Student: The target is the flagellar protein FlgN from a Bacillota bacterium: METLNKGRLIDLLSRKLNLLNEVLAYSEEQRKLSYQDNPSKIDNLIESRAKCLEDLDKLEVVLKRSLNQMTEDCTDESGFCEKLIGLKNNIRNTLKQIIEVEKENKAKLLQERSRLQSKLQNVNQGRKGVAGYKANKGYSASGIFTDNKG

The starting minibinder is: DDEEDEEDDEELDEEFEELIEELEALAEKLDEDDDEEGPVSKILKKVKKLMSGDPIGRIIAFDALQKAIPLLQQLLKAKEE

Here is the predicted structure of the unmutated complex.
Amino acid sequence: METLNKGRLIDLLSRKLNLLNEVLAYSEEQRKLSYQDNPSKIDNLIESRAKCLEDLDKLEVVLKRSLNQMTEDCTDESGFCEKLIGLKNNIRNTLKQIIEVEKENKAKLLQERSRLQSKLQNVNQGRKGVAGYKANKGYSASGIFTDNKG
Amino acid sequence: DDEEDEEDDEELDEEFEELIEELEALAEKLDEDDDEEGPVSKILKKVKKLMSGDPIGRIIAFDALQKAIPLLQQLLKAKEE
């Protein structure tokens, strides 16, 4: 049986906010990189962020238990409620920023997928050994989409 | 206040699943020469399991999904040689 302490709750929420800020920083650093040029750096960022997210997941279990056992008193001395509200707002804002950055990283990942698909098509055409081949799907040197305006 | 926009949640789910499907399609083309389940396919199955979690779980799922790109790049380089 743990004794709930208001100072401990503030510490746990502060740790949550710190972990979320680290996640955000990793995601923002990844946004500056490209999968093509910096695959090792992106891989390192993914691993570091995963560790933060793992710690955050464990912290959430402790926080949910602590919040359920806490007696809330918004008129508490020391300004506890103001600190709690401020931390909660900062956590919410940071999480929204992470989601926003990850939408951008998702779009970049989609573009890299398309680039890889195009490279695979070039490899397959090269394996067929078509020398001087200038035609792509839908376009050939013979002008499949020729305009009859001569 | 952990509430998410319900509309944003639905858009994230649909867009995320679309991304997974597109990566699966690419992995199948790159893994055609292997009859075994590839490492990318294993990642994508793990990601699908994580997507049914809470909002932090979805962030974790996207983090894991991003590991597929370096593997796809490696598979493509192998085919280029």
């Amino acid at each position: 049986m743990e004794t709930l302490n208001k100072g401990r709750l503030i510490d746990l929420l502060s740790r949550k906010l710190n972990l979320l800020n680290e996640v955000l920083a990793y995601s923002e650093e990844q946004r500056k990189l490209s999968y093509q040029d910096n695959p090792s750096k992106i891989d390192n960022l993914i691993e570091s962020r995963a560790k933060c997210l793992e710690d955050l997941d464990k912290l959430e279990v402790v926080l949910k238990r602590s919040l359920n056992q806490m007696t809330e008193d918004c008129t508490d001395e020391s300004g506890f409620c103001e600190k709690l509200i401020g931390l909660k707002n900062n956590i919410r804002n940071t999480l929204k920023q992470i989601i926003e950055v990850e939408k951008e990283n998702k779009a970049k990942l989609l573009q890299e997928r398309s680039r890889l698909q195009s490279k695979l098509q070039n490899v397959n055409q090269g394996r067929k050994g078509v020398a001087g081949y200038k035609a792509n799907k839908g376009y050939s040197a013979s002008g499949i989409f020729t305009d009859n305006k001569g | 206040d952990d509430e998410e926009d319900e509309e944003d949640d639905e858009e994230l789910d649909e867009e995320f699943e679309e991304l997974i499907e597109e990566l699966e399609a690419l992995a199948e083309k790159l893994d055609e020469d292997d009859d075994e389940e590839g490492p990318v396919s294993k990642i994508l199955k793990k990601v699908k399991k994580l997507m049914s979690g809470d909002p932090i779980g979805r962030i974790i799922a996207f983090d894991a999904l991003q590991k597929a790109i370096p593997l796809l790049q490696q598979l493509l380089k192998a085919k280029e040689e």

Tutor: Every structure and outcome here is a computer prediction, not a measurement.

Student: What does L26V/I59V/K79I do to the starting binder?

Tutor: The modelled interaction gets much weaker, and no reliable bound arrangement emerges. Originally, binder Leu26 lies against target Leu116, Gln117 and Leu120, and binder Ile59 against target Leu53 and Ile98. Shortening both may cost more than removing binder Lys79's repulsion with target Arg127 repays. The start remains our reference.

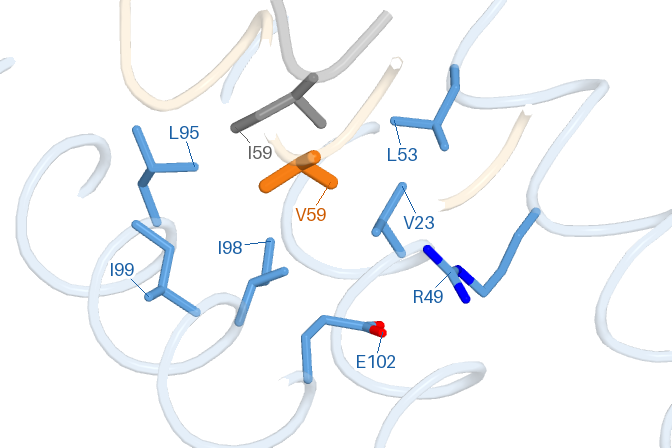
I59V near target Leu53 and Ile98, with the old side chain gray, the new one orange and target residues blue. Only one of the repeated predictions is pictured each time, with dashes for its possible hydrogen bonds; the description keeps to bonds found in a majority of the models.

Student: What about L19I/P70V?

Tutor: This mutant is predicted to boost binding and becomes the reference. In the binder's first helix, Ile19 keeps target Leu110 but loses Leu109. In its third helix, Val70 reaches target Tyr35 and Asp43, where proline had no steady contact. Removing proline may also steady that helix, though neither substitution is tested alone.

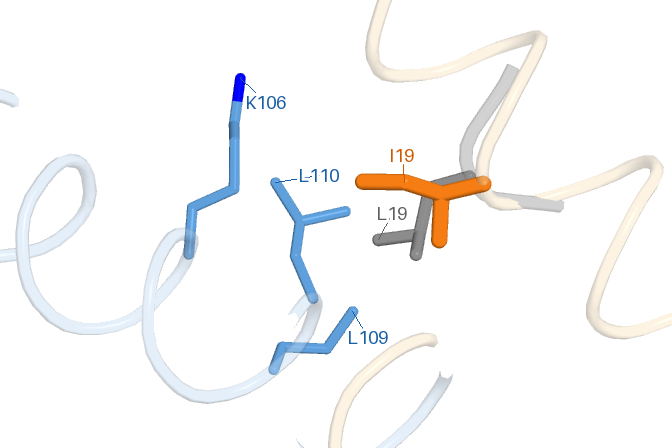
L19I beside target Lys106, Leu109 and Leu110.

Student: And I60K/I69F/E80A on that background?

Tutor: Predicted binding diminishes. Binder Lys60 gains a salt bridge to target Asp57, but Phe69 trades target Arg113 for Leu116, and Ala80 loses glutamate's faint contact with target Lys119 and Val123. Elsewhere, binder Glu15 loses its bridge to target Lys106, so the new charge pair may merely offset another.

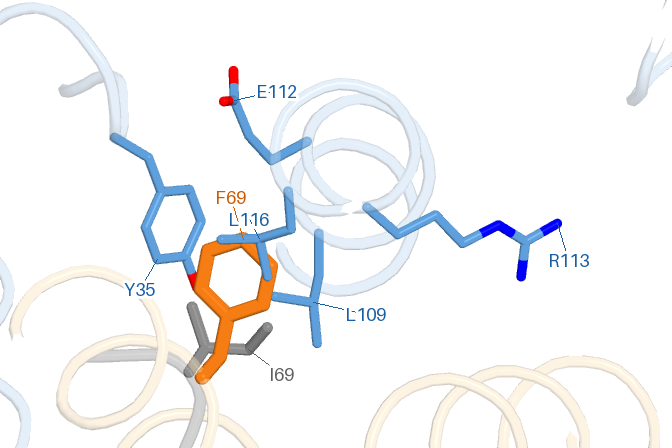
I69F among target Tyr35, Leu109, Glu112, Arg113 and Leu116.

Student: How does I69T/E80R fare?

Tutor: The modelled interaction weakens sharply. Binder Thr69 loses target Arg113 and puts a smaller, polar group beside target Tyr35 and Leu109. Binder Arg80 only grazes target Val123 and brings positive charge near target Lys119. Either could hurt.

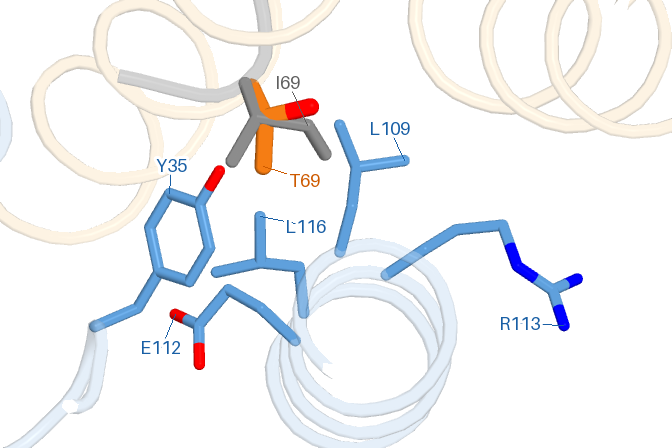
I69T with target Tyr35, Leu109, Glu112 and Arg113.

Student: What if the side chains grow, with I69W/L76W?

Tutor: That is predicted to diminish binding. Binder Trp69 adds target Leu116 to its contacts, while Trp76 exchanges Leu116 for Val123. The binder shifts, and its Leu23 and Leu26 lose target Arg113 and Gln117, respectively. The bulky rings may be displacing the neighboring helix.

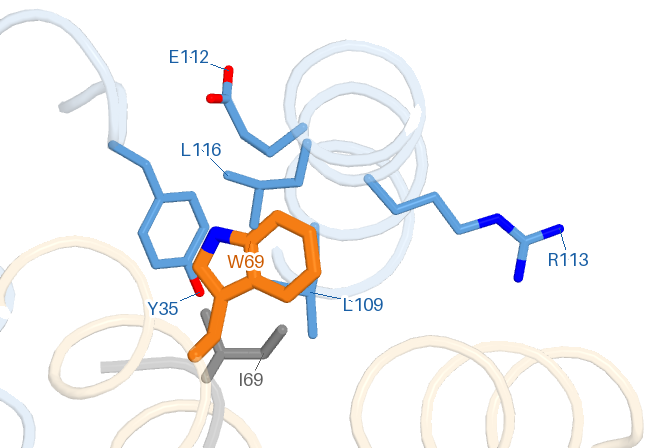
I69W with target Tyr35, Leu109, Arg113 and Leu116.

Student: What happens with E3D/E15Q/K77D?

Tutor: Predicted binding falls steeply. Binder Asp77 forms a salt bridge with target Lys119, but Gln15 gives up the bridge to target Lys106 and rests on Leu110 as the binder moves. Binder position 3, in a loop, has no steady contact either way. The rearrangement may matter more than any single pair.

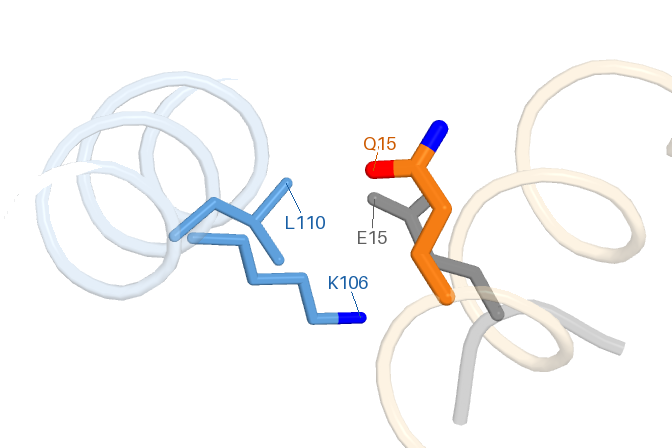
E15Q near target Lys106 and Leu110.

Student: How about F16M/K29Q/L76V?

Tutor: The modelled interaction gets stronger, so all three carry forward. Binder Gln29 keeps target Leu120 and gains a hydrogen bond to Gln117. Binder Met16 only brushes target Lys106, where phenylalanine packed, and Val76 keeps target Leu116 and Lys119 while releasing Leu120. The new bond and less positive charge near a basic surface could help, but the credit cannot be divided.

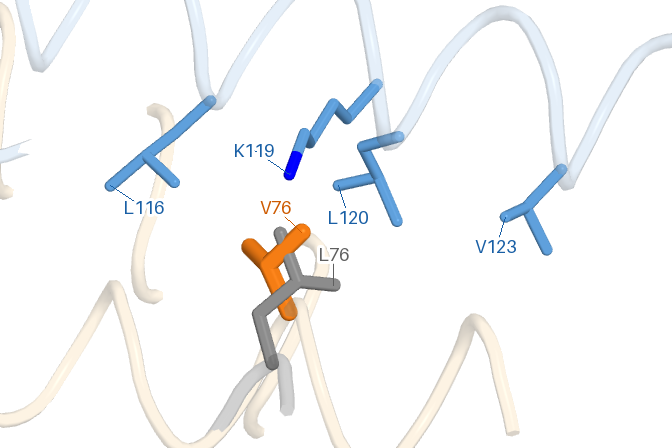
L76V beside target Leu116, Lys119, Leu120 and Val123.

Student: What does E3D/E4F/K77D do to this reference?

Tutor: Predicted binding is essentially unchanged, and the reference stays. Binder Asp3 and Phe4 have no steady target contacts, and the former Glu4 only skimmed target Lys96. Binder Asp77 again pairs with target Lys119, without a net benefit here.

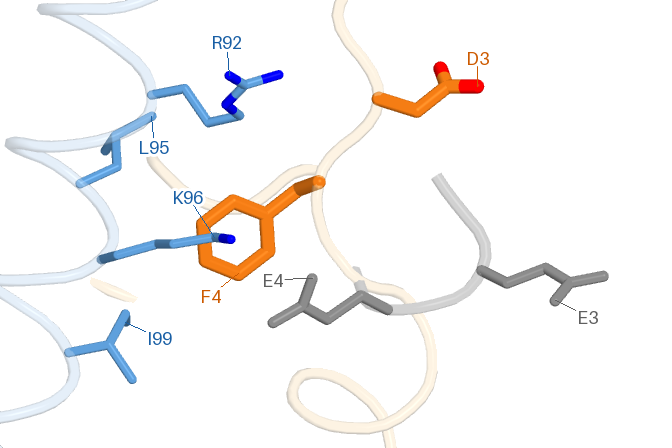
E3D and E4F near target Lys96, with the old binder laid onto the new pose.

Student: And L26Q/L72F/E80R?

Tutor: The modelled interaction becomes far weaker, with no trustworthy placement of the binder. In the reference, binder Leu26 contacts target Leu116 and Gln117, Leu72 grazes target Leu116, and Glu80 forms a salt bridge with target Lys119. Added polarity, added bulk and charge reversal are all plausible culprits.

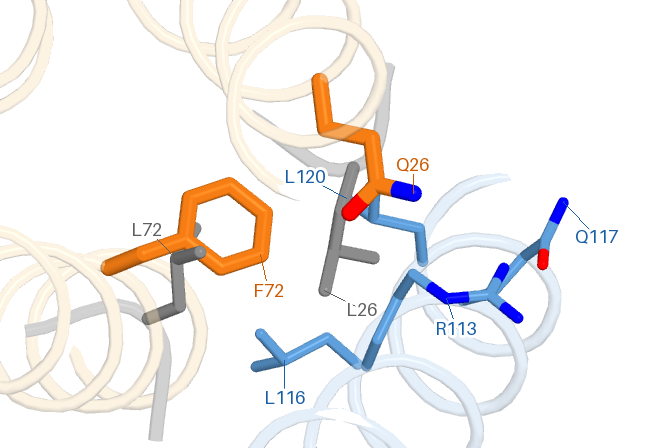
L26Q and L72F with target Arg113, Leu116, Gln117 and Leu120.

Student: What comes of I19L/L23D?

Tutor: It is predicted to diminish binding greatly. The binder shifts, its Leu19 loses target Leu110 and scarcely reaches Lys106, and its Asp23 loses leucine's contact with target Arg113. An acid near arginine sounds attractive, but no salt bridge appears. This position probably needs hydrophobic packing.

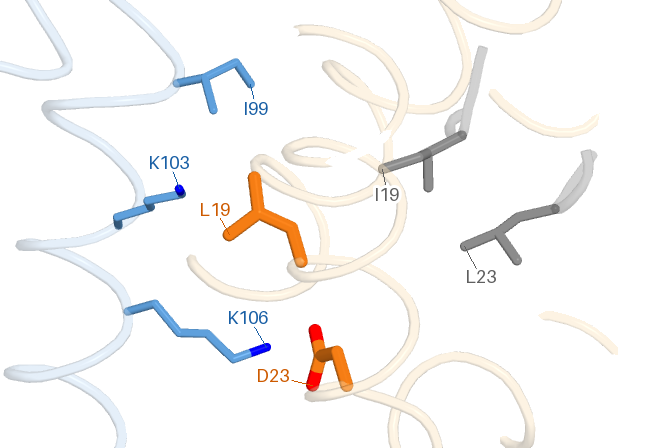
I19L and L23D with target Ile99, Lys103 and Lys106, the old binder laid onto the new pose.

Student: What about E15Q/K77D?

Tutor: The modelled interaction strengthens, making this the reference. Binder Gln15 packs against target Lys106 in place of a salt bridge, Asp77 pairs with target Lys119, and binder Ile19 picks up target Leu109. The same substitutions fared badly alongside E3D on an earlier reference, where the binder moved, so their value appears to depend on context.

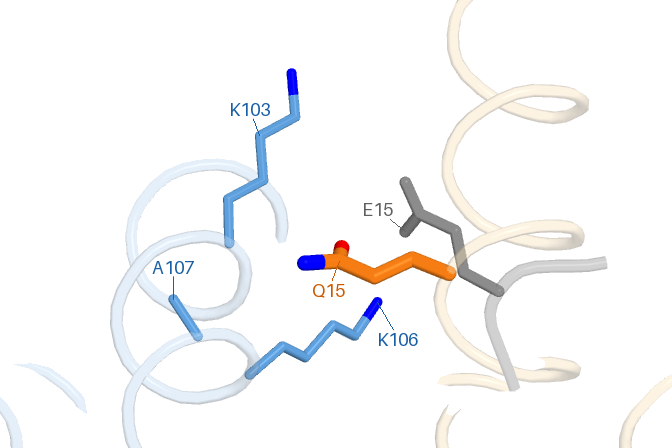
E15Q beside target Lys103, Lys106 and Ala107.

Student: How does L12I/E80R compare?

Tutor: Predicted binding drops heavily. Binder Ile12 keeps target Lys103 but swaps Ile99 for Lys106. Binder Arg80 retains target Val123 and loses the bridge to Lys119. Every mutant with Arg80 so far does much worse, which suggests charge repulsion, although it always comes with other substitutions.

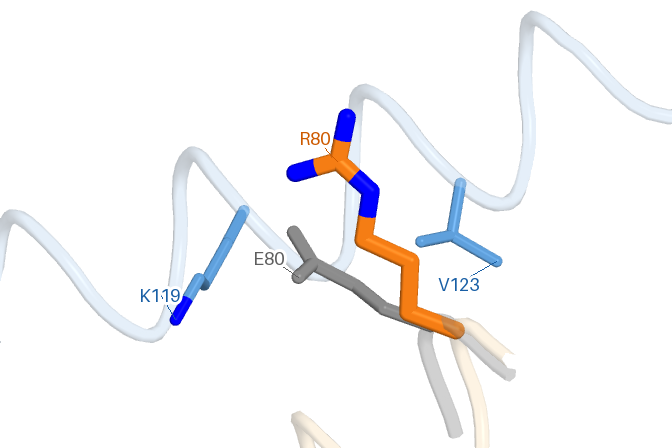
E80R near target Lys119 and Val123.

Student: And L12P/I69Y/L72V?

Tutor: The modelled interaction gets weaker. Binder Pro12 loses target Ile99 and Lys103, and proline may distort the first helix. Binder Tyr69 keeps isoleucine's partners, and Val72 still only grazes target Leu116, so the contacts point more toward position 12.

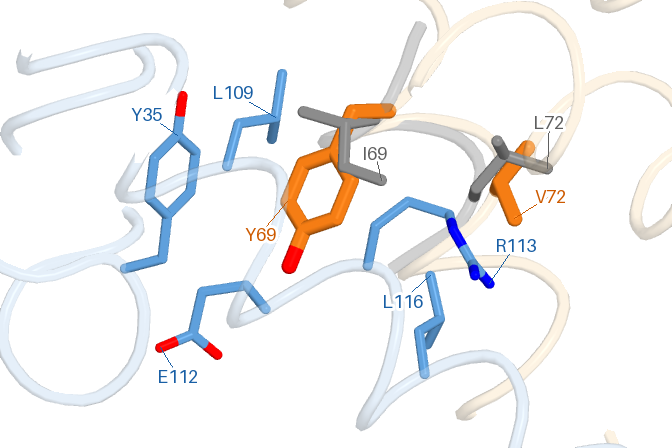
I69Y and L72V with target Tyr35, Leu109, Glu112, Arg113 and Leu116.

Student: What is the effect of E4F/L26M?

Tutor: This mutant is predicted to diminish binding. Binder position 4 has no steady contact before or after. Binder Met26 keeps target Leu116 and trades Arg113 for Gln117 and Leu120, while binder Glu22 loses a backbone hydrogen bond with target Arg113. Since E4F appeared in a neutral mutant, methionine is the likelier cause.

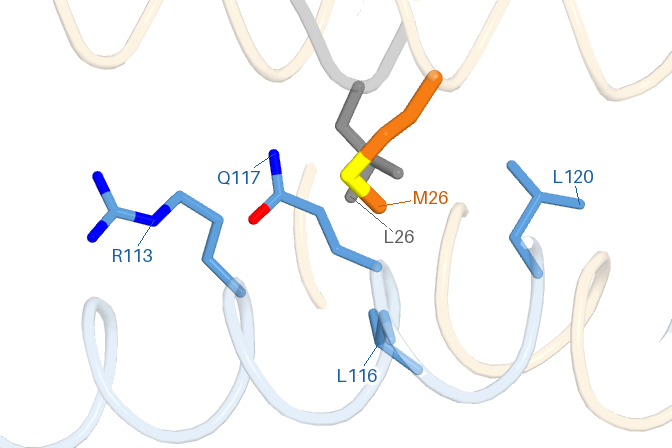
L26M among target Arg113, Leu116, Gln117 and Leu120.

Student: What about M16L/L26F?

Tutor: Here the modelled interaction gets much weaker. Binder Leu16 contacts target Lys106 just as methionine does. Binder Phe26 leaves target Arg113 for Gln117 and Leu120, and binder Leu23 loses target Leu109. Hydrophobicity alone seems insufficient at position 26, where leucine's shape may seat the helix best.

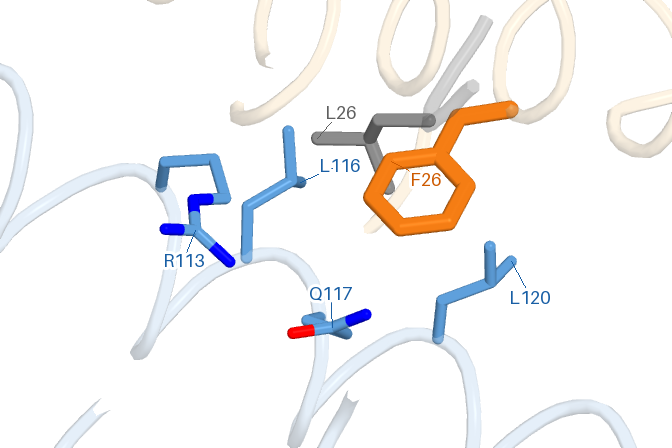
L26F among target Arg113, Leu116, Gln117 and Leu120.

Student: How does D8E/L26M/Q73G turn out?

Tutor: Predicted binding declines. Binder position 8 stays out of steady contact, and Met26 repeats its exchange of partners. Binder Gly73 loses glutamine's hydrogen bonds to target Glu112 and the Tyr35 backbone. That looks costly, but the other Met26 mutant also declines, so glycine's share is unclear.

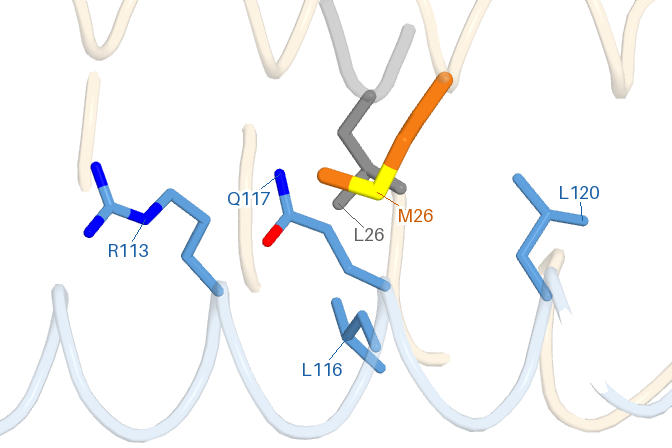
L26M with target Arg113, Leu116, Gln117 and Leu120.

Student: And E11A/I60K?

Tutor: The modelled interaction holds about steady, so we keep the reference. Binder Ala11 loses only a glancing contact with target Lys103. Binder Lys60 still packs against target Leu53 and adds a salt bridge to Asp57. Lysine's carbon chain probably stands in for isoleucine, with the exposed charge pair adding little.

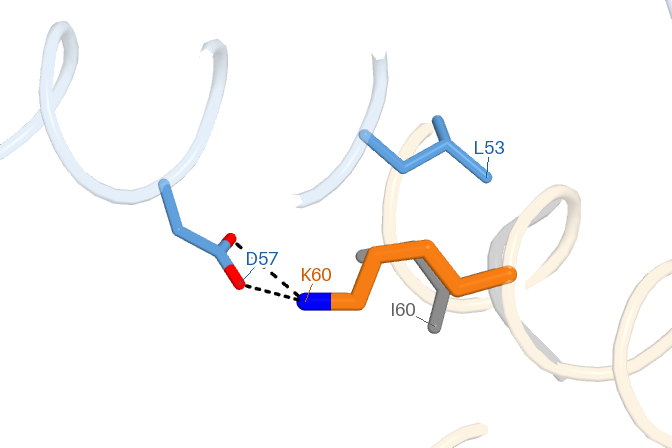
I60K beside target Leu53 and Asp57.

Student: What does D8E/E11A do?

Tutor: It leaves predicted binding much the same. Neither acid at binder position 8 makes a steady contact, and Ala11 again sheds only the faint one with target Lys103. Both positions seem peripheral.

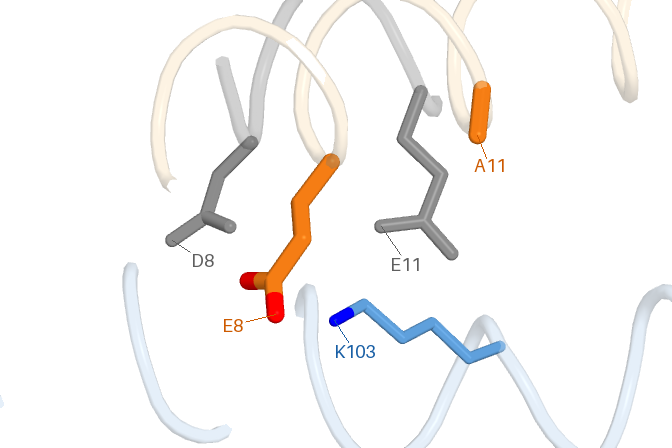
D8E and E11A near target Lys103.

Student: And I19L/I69F?

Tutor: There is no appreciable change in the modelled interaction. The binder shifts, with its Leu19 keeping target Leu109 and Leu110 while trading Lys106 for Arg113. Binder Phe69 loses target Tyr35 but keeps its other partners. Both substitutions seem tolerable here, which casts more suspicion on Asp23 in the earlier I19L/L23D mutant.

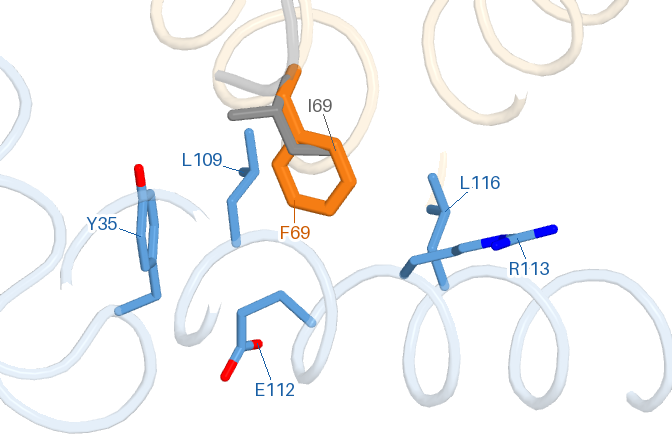
I69F with target Tyr35, Leu109, Glu112, Arg113 and Leu116.

Student: Which design is best overall?

Tutor: The reference carrying E15Q/F16M/L19I/K29Q/P70V/L76V/K77D. It is predicted to bind far more strongly than the start, with a confidently modelled interface.

Its sequence is: DDEEDEEDDEELDEQMEEIIEELEALAEQLDEDDDEEGPVSKILKKVKKLMSGDPIGRIIAFDALQKAIVLLQQLVDAKEE

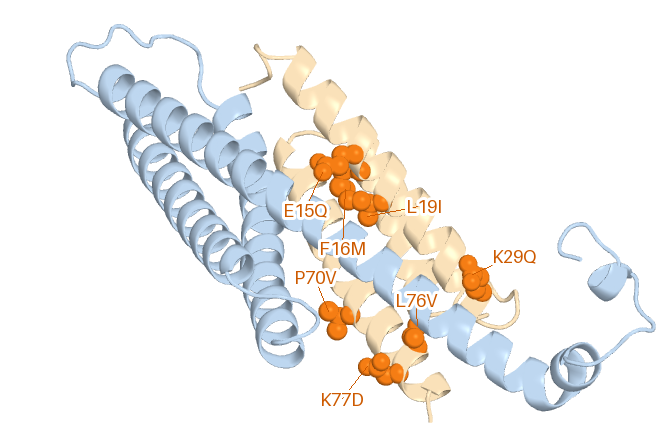
The whole final complex, with the target pale blue, the binder pale orange and side chains that differ from the start as orange spheres.

Student: So what does this target want from a binder?

Tutor: The predictions favor two helices presenting well-fitted hydrophobic side chains. On the binder's first helix, Ile19, Leu23 and Leu26 cover target Leu109, Leu110, Arg113 and Leu116, while Leu12 meets target Ile99. Every mutant replacing Leu26 does worse. On the third helix, Ile59 and Phe62 cover the region of target Leu53, Ile98 and Lys106, and Ile69 lies between target Tyr35 and Leu116. Phenylalanine can be tolerated at 69, but no replacement there comes with a gain. Valine at 70 and 76 completes the packing.

Around that core, the predictions favor binder glutamines at 29 and 73, hydrogen bonding to target Gln117 and Glu112, and acids at 77 and 80 facing target Lys119. Binder Glu22 and Asp63 pair with target Arg113 and Arg49, though neither is ever varied. Binder positions 8, 11 and 60 look forgiving.

They disfavor arginine at binder position 80, aspartate at 23, proline within the contacting helices, and tryptophans at 69 and 76 together. These lessons come from combined substitutions, and they suggest that an extra contact is worth little if it unseats the packing around it.